User: What surface does this 85-residue minibinder cover on its target, a DUF4829 domain-containing protein from Bacillales?

Target: MSFINGLMVTEPKQAVELWILGVNNRSGGVQYAMLSPELRKQSRSKFEETRWITGQSSPSVSNFRFTKVEKLSESKMRYTINYDLWASYGDFGGGEKSIIVEKNLEPFKEYWFISSITTEYNPWEAFTPAETVKN

Starting binder: MIRVDMSNMDKDELVILLEIVKELFKLAYEKSNGGNSEYVEDAARKIDEAINDEDASDDELEELIEEFAEAINTLLFFDALRRRR

Folding the sequences together gives this model.
Amino acid sequence: MSFINGLMVTEPKQAVELWILGVNNRSGGVQYAMLSPELRKQSRSKFEETRWITGQSSPSVSNFRFTKVEKLSESKMRYTINYDLWASYGDFGGGEKSIIVEKNLEPFKEYWFISSITTEYNPWEAFTPAETVKN
Amino acid sequence: MIRVDMSNMDKDELVILLEIVKELFKLAYEKSNGGNSEYVEDAARKIDEAINDEDASDDELEELIEEFAEAINTLLFFDALRRRR
């Protein structure tokens, strides 16, 4: 077991909620902790490039809202979240992220982790290290 | 709810987990209470002292991790209740 897997989230939506908390506070560590081992490995160098402080202060992402929940299987959920790109001097539009959360399949040890984050491109957003941005 | 599993972790791994727990506690507290406080700074200092103590035992680190994981769960629970209203 990788050392980072010591933190376990027992509810799938909460993994997304804690990831959002990390994003809202520009905390790479909190975001990273919610990711699957594979997604952590894939994104580690990008988190290091930010020195574990992600995003930007203006415009900032804000007002995250869950707009869709899909049960893909007993061990896999998709959450669609919408948000605003906000600054005190204007509105920079908004965005949408599609987040896949998967359950650990190890018996007697149920926990959930984010395995995929797919985000619609927006020229004003400073995307986080684990996202796949699509046009 | 968050849970912790520290079986088979060495001290370096416990330190990393405790760093993550410290940051999550600070953020959960700030979200729940609308800001920082002397309590949060004192808690962070307590954690930092344990992280930097070469003589701290694995048991001491594990106790801190469990203590703050429980605090995080309490903060997240009350924040969820408040937001439903």

Model: It covers a strand and a largely hydrophobic helical patch. The binder's first strand and flanking loops form backbone hydrogen bonds with target Gly6, Met8 and Thr10. Its first helix lies across target Phe3, Ala33, Val30 and Leu21, and its third reaches target Leu18. All structures and binding outcomes here are predicted rather than measured.

User: Binder Val4 grazes target Gly6 through Met8, Asp5 has a backbone bond to target Gly6 and a salt bridge to Lys109, and Leu76 meets target Leu18. Do Val4→Asn, Asp5→Val and Leu76→Asn make the modelled binder stickier?

Model: No, it is predicted to be far less sticky, so the starting design remains the current lead. No reliable bound arrangement emerges. Losing the charge and two hydrophobic side chains could all contribute.

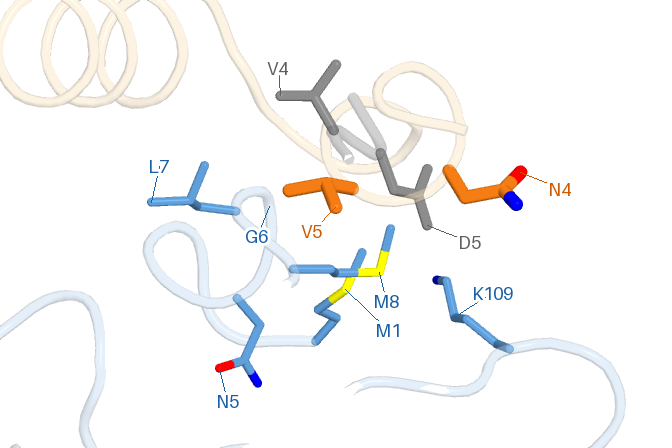
Asp5→Val and Val4→Asn are overlaid on the earlier pose near target Gly6, Met8 and Lys109, with old side chains gray, new ones orange and target residues blue. Throughout, dashed lines are the polar contacts of just the one model drawn; the text counts only contacts that most of the models share.

User: Binder Glu23 hydrogen-bonds to target Ser27 and rests against Val30. Does Glu23→Ser compromise predicted binding?

Model: Yes, it is expected to. Serine only brushes those residues, probably because it is too short to supply glutamate's bond and packing.

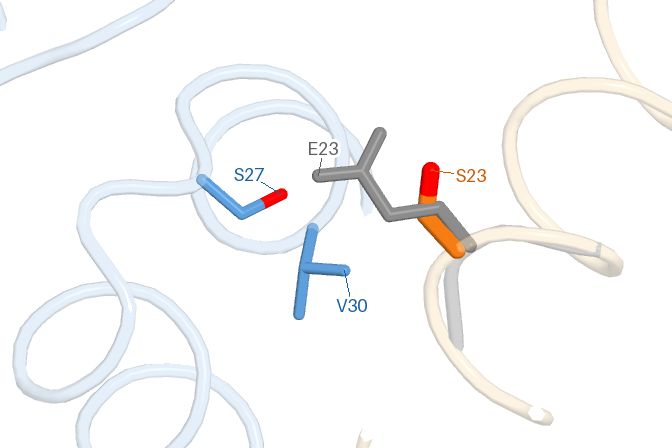
Glu23→Ser is shown with target Ser27 and Val30.

User: Tell me whether Glu23→Pro, replacing that same partner of target Ser27 and Val30, tends to improve or spoil modelled binding.

Model: It tends to spoil it badly in the prediction, leaving no dependable placement. Proline removes the carboxylate and lacks a backbone amide hydrogen, so it may also distort the first helix.

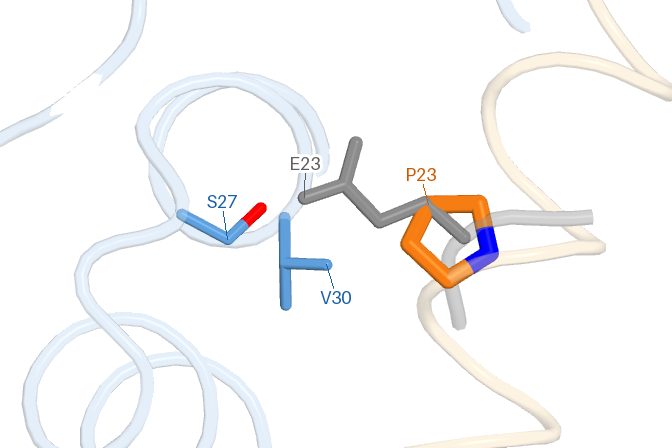
Glu23→Pro appears beside target Ser27 and Val30.

User: Farther along that helix, binder Lys31 leans on target Leu21. Is Lys31→His predicted to strengthen or weaken binding?

Model: Neither; predicted binding stays about the same, and the change is not kept. Histidine still meets target Leu21, suggesting its ring can stand in for lysine's carbon chain. A new salt bridge from binder Arg83 to target Glu17 brings no evident net gain.

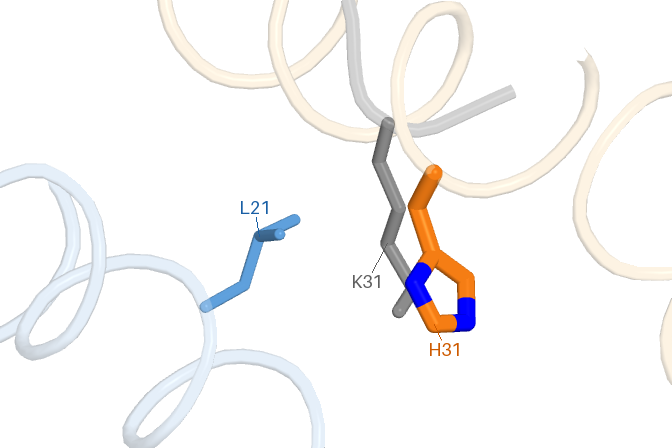
Lys31→His is drawn with target Leu21.

User: I'm considering ordering Met1→Ser, Glu23→Asp and Leu27→Val together. Binder Met1's backbone bonds to target Thr10 and Gln14, Glu23 meets target Ser27 and Val30, and Leu27 covers target Leu21 and Asn25. Is expected binding better or worse?

Model: Worse; predicted binding drops. Ser1 adds a hydrogen bond to target Thr10, Val27 keeps both partners, and Asp23 holds target Ser27 but loses Val30. Binder Met9 gains target Ile4 while binder Ile16 leaves target Phe3. The shorter helix side chains may fit less closely, though the effects cannot be separated here.

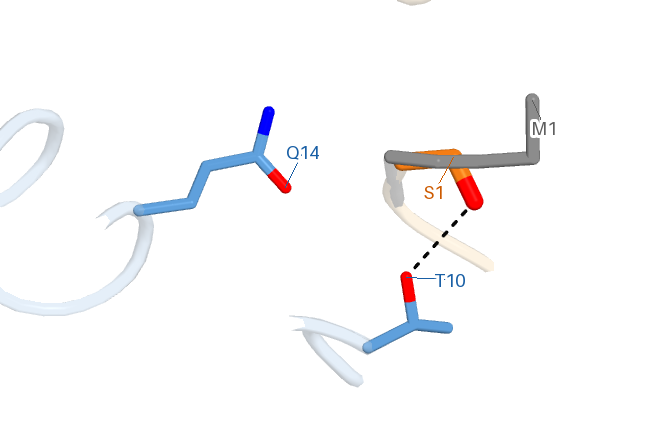
Met1→Ser is shown near target Thr10 and Gln14.

User: Binder Arg3 pairs with target Met8's backbone and touches Met8 and Thr10, Val4 skims that strand, and Ile16 meets target Phe3. Do Arg3→Ile, Val4→Ile and Ile16→Val make a stickier candidate in the prediction?

Model: No, it is computed to be about equally sticky, so the current lead stays. Ile3 keeps the backbone bond and target Thr10 but loses packing against Met8. Ile4 gains target Leu7, and Val16 retains target Phe3. Backbone pairing may explain the strand's tolerance.

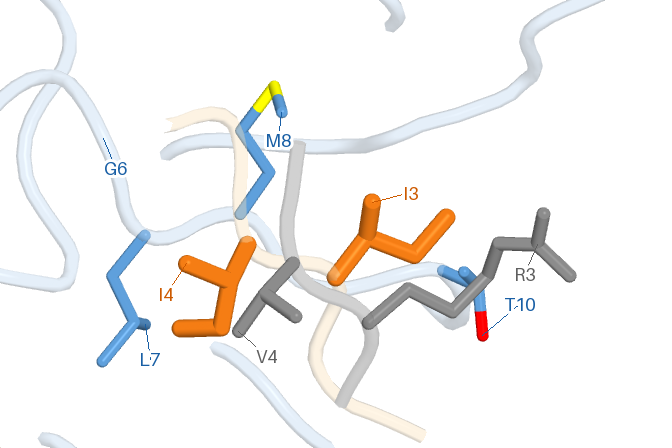
Arg3→Ile and Val4→Ile appear along target Gly6, Leu7, Met8 and Thr10.

User: Binder Glu30, in the first helix, hardly reaches target Asn25. Does Glu30→Arg compromise computed binding?

Model: No, it is a predicted improvement and becomes the current lead. Arg30 hydrogen-bonds to target Asn25, plausibly helped by its length and hydrogen-bond donors. Binder Phe77 also settles against target Gln14 and Leu18, while binder Arg3 and Leu76 lose packing with target Met8 and Leu18 respectively, so the new bond may not be the whole cause.

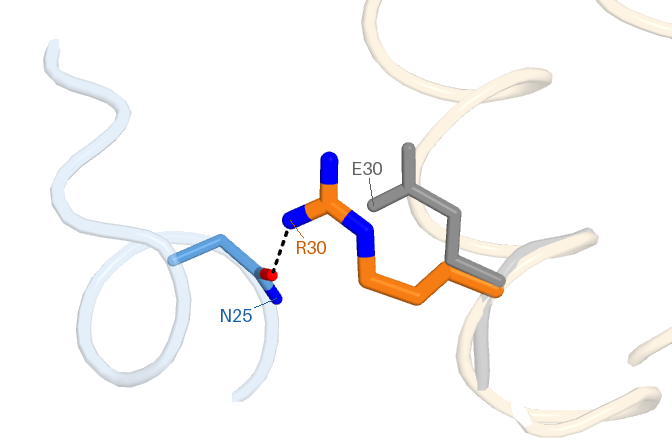
Glu30→Arg is drawn beside target Asn25.

User: Binder Ile2 touches target Leu7, Arg3 meets target Met8 and Thr10, and Leu76 now only grazes target Leu18 and Leu21. Are Ile2→Leu, Arg3→Lys and Leu76→Tyr predicted to strengthen or weaken binding?

Model: They are predicted to weaken it greatly. The strand contacts persist, and Tyr76 touches target Gln14 and hydrogen-bonds to Glu17, but binder Phe77 loses both partners. The bulky tyrosine may displace its neighbor.

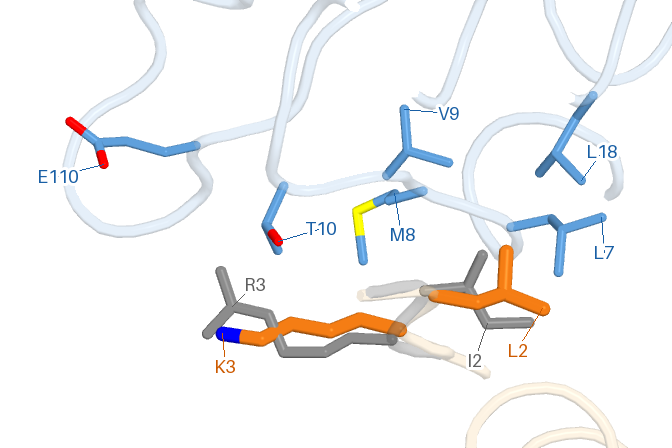
Arg3→Lys and Ile2→Leu are shown along target Leu7 through Thr10.

User: Binder Arg3 meets target Met8 and Thr10, loop residue Met9 brushes target Phe3 and Gly6, and helix residue Ile20 skims target Leu7 and Ala33. Do Arg3→Ile, Met9→Gln and Ile20→Tyr tend to improve or spoil predicted binding?

Model: They tend to spoil modelled binding. Ile3 keeps arginine's contacts, Gln9 grazes only target Gly6, and Tyr20 presses against target Gly29 and Ala33. Binder Met1 loses packing with target Thr10. Since Ile3 appears in an earlier neutral candidate, the ring's bulk or glutamine's polarity seems likelier to be responsible.

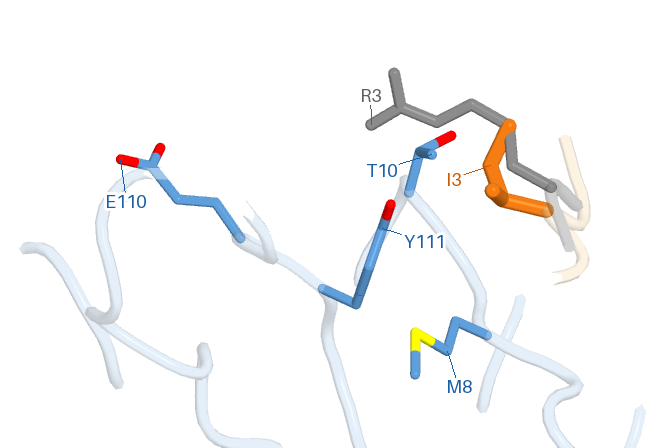
Arg3→Ile appears near target Met8 and Thr10.

User: Binder Leu27 covers target Leu21, Asn25 and Val30, Ala28 grazes target Leu21, and Arg30 bonds to target Asn25. If I order Leu27→His, Ala28→Lys and Arg30→Thr, should I expect better or worse binding?

Model: Much worse; predicted binding drops sharply, with no convincing complex. Putting polar groups against a hydrophobic patch while removing arginine's reach is a plausible cause.

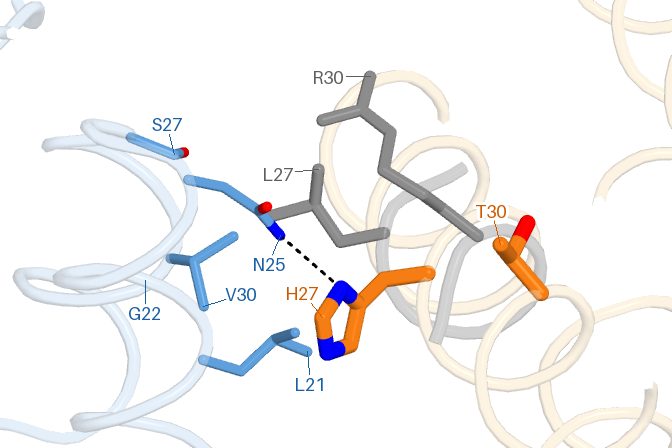
Leu27→His and Arg30→Thr are drawn with target Leu21, Asn25 and Val30.

User: Binder Glu23 holds target Ser27 and Val30, Leu27 covers target Leu21, Asn25 and Val30, and Leu76 skims target Leu18 and Leu21. Do Glu23→Asp, Leu27→Met and Leu76→Phe make the modelled binder stickier?

Model: No, it is predicted to be far less sticky. Met27 keeps leucine's partners, but Asp23 scarcely reaches its own. Phe76 takes target Gln14 and Leu18 from binder Phe77, and binder Lys31 loses target Leu21. A shortened acid and competing rings may both cost something.

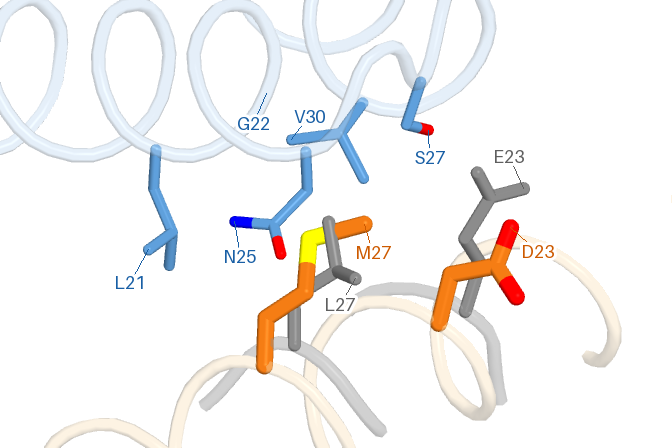
Leu27→Met and Glu23→Asp are shown with target Leu21, Asn25, Ser27 and Val30.

User: Binder Arg3 meets target Met8 and Thr10, Leu24 touches target Val30, and Lys31 touches target Leu21. Do Arg3→Met, Leu24→Val and Lys31→Glu compromise expected binding?

Model: Yes, predicted binding suffers severely. All three positions keep their partners, yet binder Arg30 loses its bond to target Asn25, and binder Phe77 leaves target Gln14 and Leu18. Perhaps the smaller valine shifts the helix, or the new acid diverts Arg30.

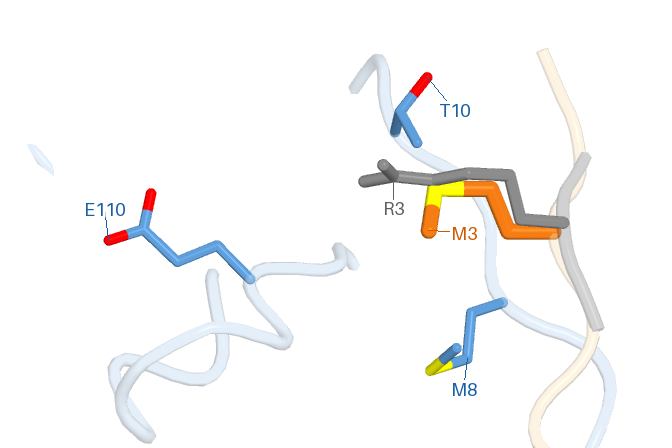
Arg3→Met appears beside target Met8 and Thr10.

User: Binder Met1 bonds to target Thr10 and Gln14, Leu17 lies against target Gly6 and Leu7, and Ile20 grazes target Leu7 and Ala33. Tell me whether Met1→Ser, Leu17→His and Ile20→Leu tend to improve or spoil computed binding.

Model: They tend to improve predicted binding, and this candidate becomes the current lead. Ser1 trades packing against target Thr10 for another hydrogen bond. His17 touches target Ile4 and Gly6 and bonds to the backbone of Asn5 and Gly6, while Leu20 nestles against target Leu7 and Ala33. Binder Val4 and Leu76 gain packing as Arg3 and Phe77 lose some. Added bonds and a closer fit may share the credit.

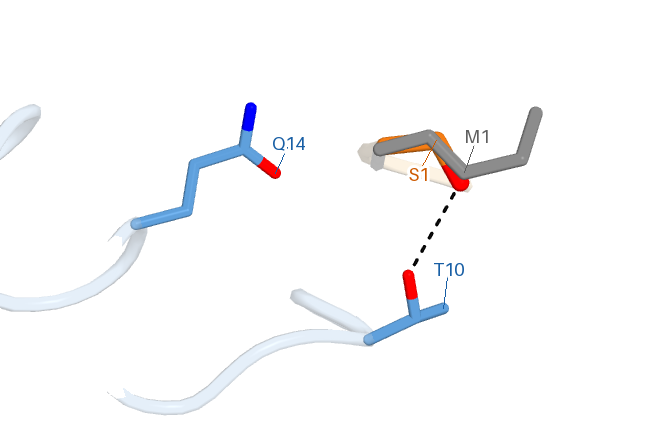
Met1→Ser is drawn with target Thr10 and Gln14.

User: Binder Leu27 now rests on target Leu21 and Asn25. Is Leu27→Val alone predicted to strengthen or weaken binding?

Model: It is predicted to weaken it. Valine keeps both partners, so the contacts do not explain the drop. Its shorter reach and lower helix preference might.

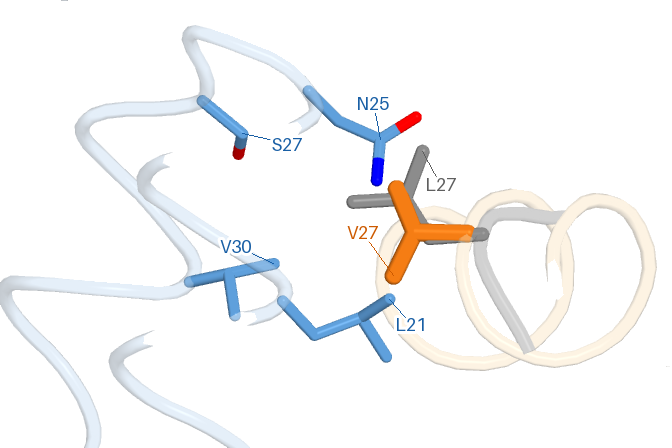
Leu27→Val is shown near target Leu21 and Asn25.

User: Binder Arg3 pairs with target Met8, Leu24 touches target Val30, and Leu76 touches target Leu18. Before I order Arg3→Lys, Leu24→Ala and Leu76→Gln, is predicted binding better or worse?

Model: Far worse; computed binding drops, and no trustworthy docking emerges. Shrinking one leucine and making another polar probably removes hydrophobic support from the interface or the binder's fold.

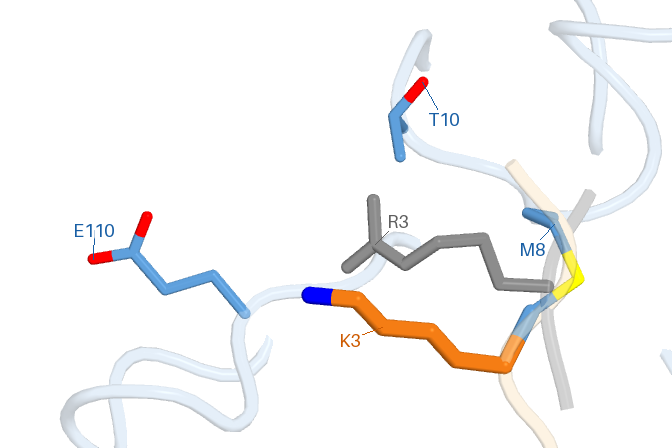
Arg3→Lys appears with target Met8 and Thr10.

User: Binder Leu20 sits against target Leu7 and Ala33. Is Leu20→Met expected to make it stickier?

Model: No, it is predicted to be far less sticky. Methionine touches the same residues, leaving the loss unexplained by contacts. Its flexible, unbranched chain may fill the space less well.

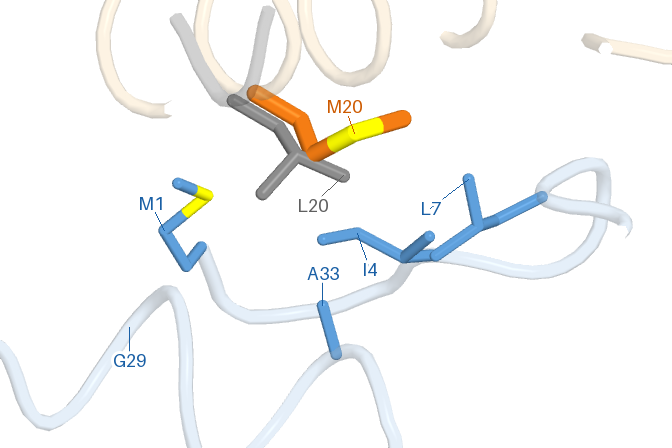
Leu20→Met is drawn near target Leu7 and Ala33.

User: Binder Ile16 brushes target Phe3 and Ile4, His17 engages target Ile4, Asn5 and Gly6, and loop residue Gly35 has no steady partner. Do Ile16→Gln, His17→Phe and Gly35→Tyr compromise modelled binding?

Model: No, they give a predicted improvement and are carried forward. Gln16 meets target Phe3, and Phe17 exchanges histidine's hydrogen bonds for packing across target Phe3, Gly6 and Leu7. Tyr35 finds no lasting target contact. Binder Arg3, Met9 and Phe77 gain packing, while Val4, Leu20 and Leu76 lose some. Better burial of target Phe3 is a plausible reason, though no change is isolated.

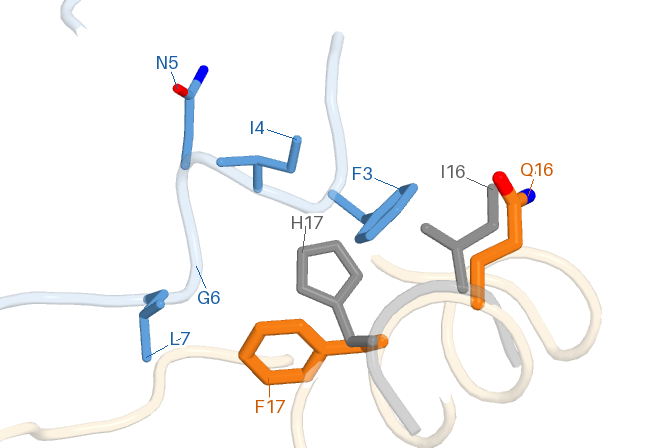
His17→Phe and Ile16→Gln are shown with target Phe3, Gly6 and Leu7.

User: Which design is best overall, and what does this target want?

Model: That candidate is best, with predicted binding far better than the start and a confidently modelled interface. It carries Met1→Ser, Ile16→Gln, Leu17→Phe, Ile20→Leu, Glu30→Arg and Gly35→Tyr.

Final binder: SIRVDMSNMDKDELVQFLELVKELFKLAYRKSNGYNSEYVEDAARKIDEAINDEDASDDELEELIEEFAEAINTLLFFDALRRRR

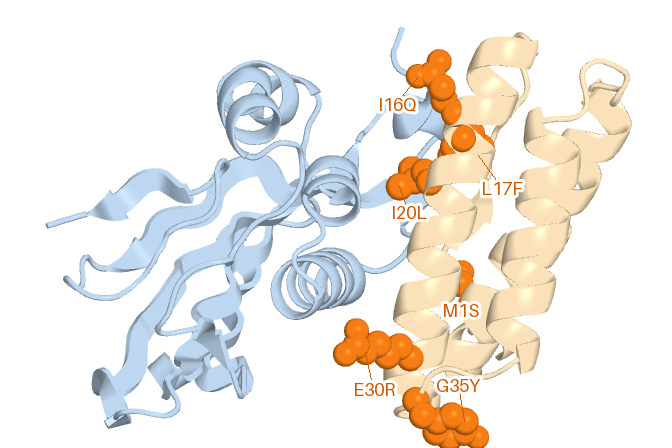
The final complex shows the target in pale blue and the binder in pale orange, with side chains that differ from the start as orange spheres.

The predictions favor backbone pairing from binder positions 1, 3 and 5 to target Thr10, Met8 and Gly6, with binder Asp5's acid beside target Lys109. Position 3 appears to tolerate some side-chain variety.

On the binder's first helix, they favor Gln16, aromatic Phe17 and Leu20 around target Phe3, with Leu20 also reaching target Ala33. Leucines at 24 and 27 cover target Val30 and Leu21, and Glu23 has the length to bond to target Ser27 while touching Val30. Arginine is favored at 30, although its bond to target Asn25 is not among the final contacts. Near the binder's end, Phe77 covers target Gln14 and Leu18, and Arg84 forms a salt bridge with target Glu11.

The predictions argue against methionine at binder position 20, a short side chain or proline at 23, and valine at 27. Shrinking Leu24 or replacing Leu76 also looks risky, though that evidence comes only from combined changes.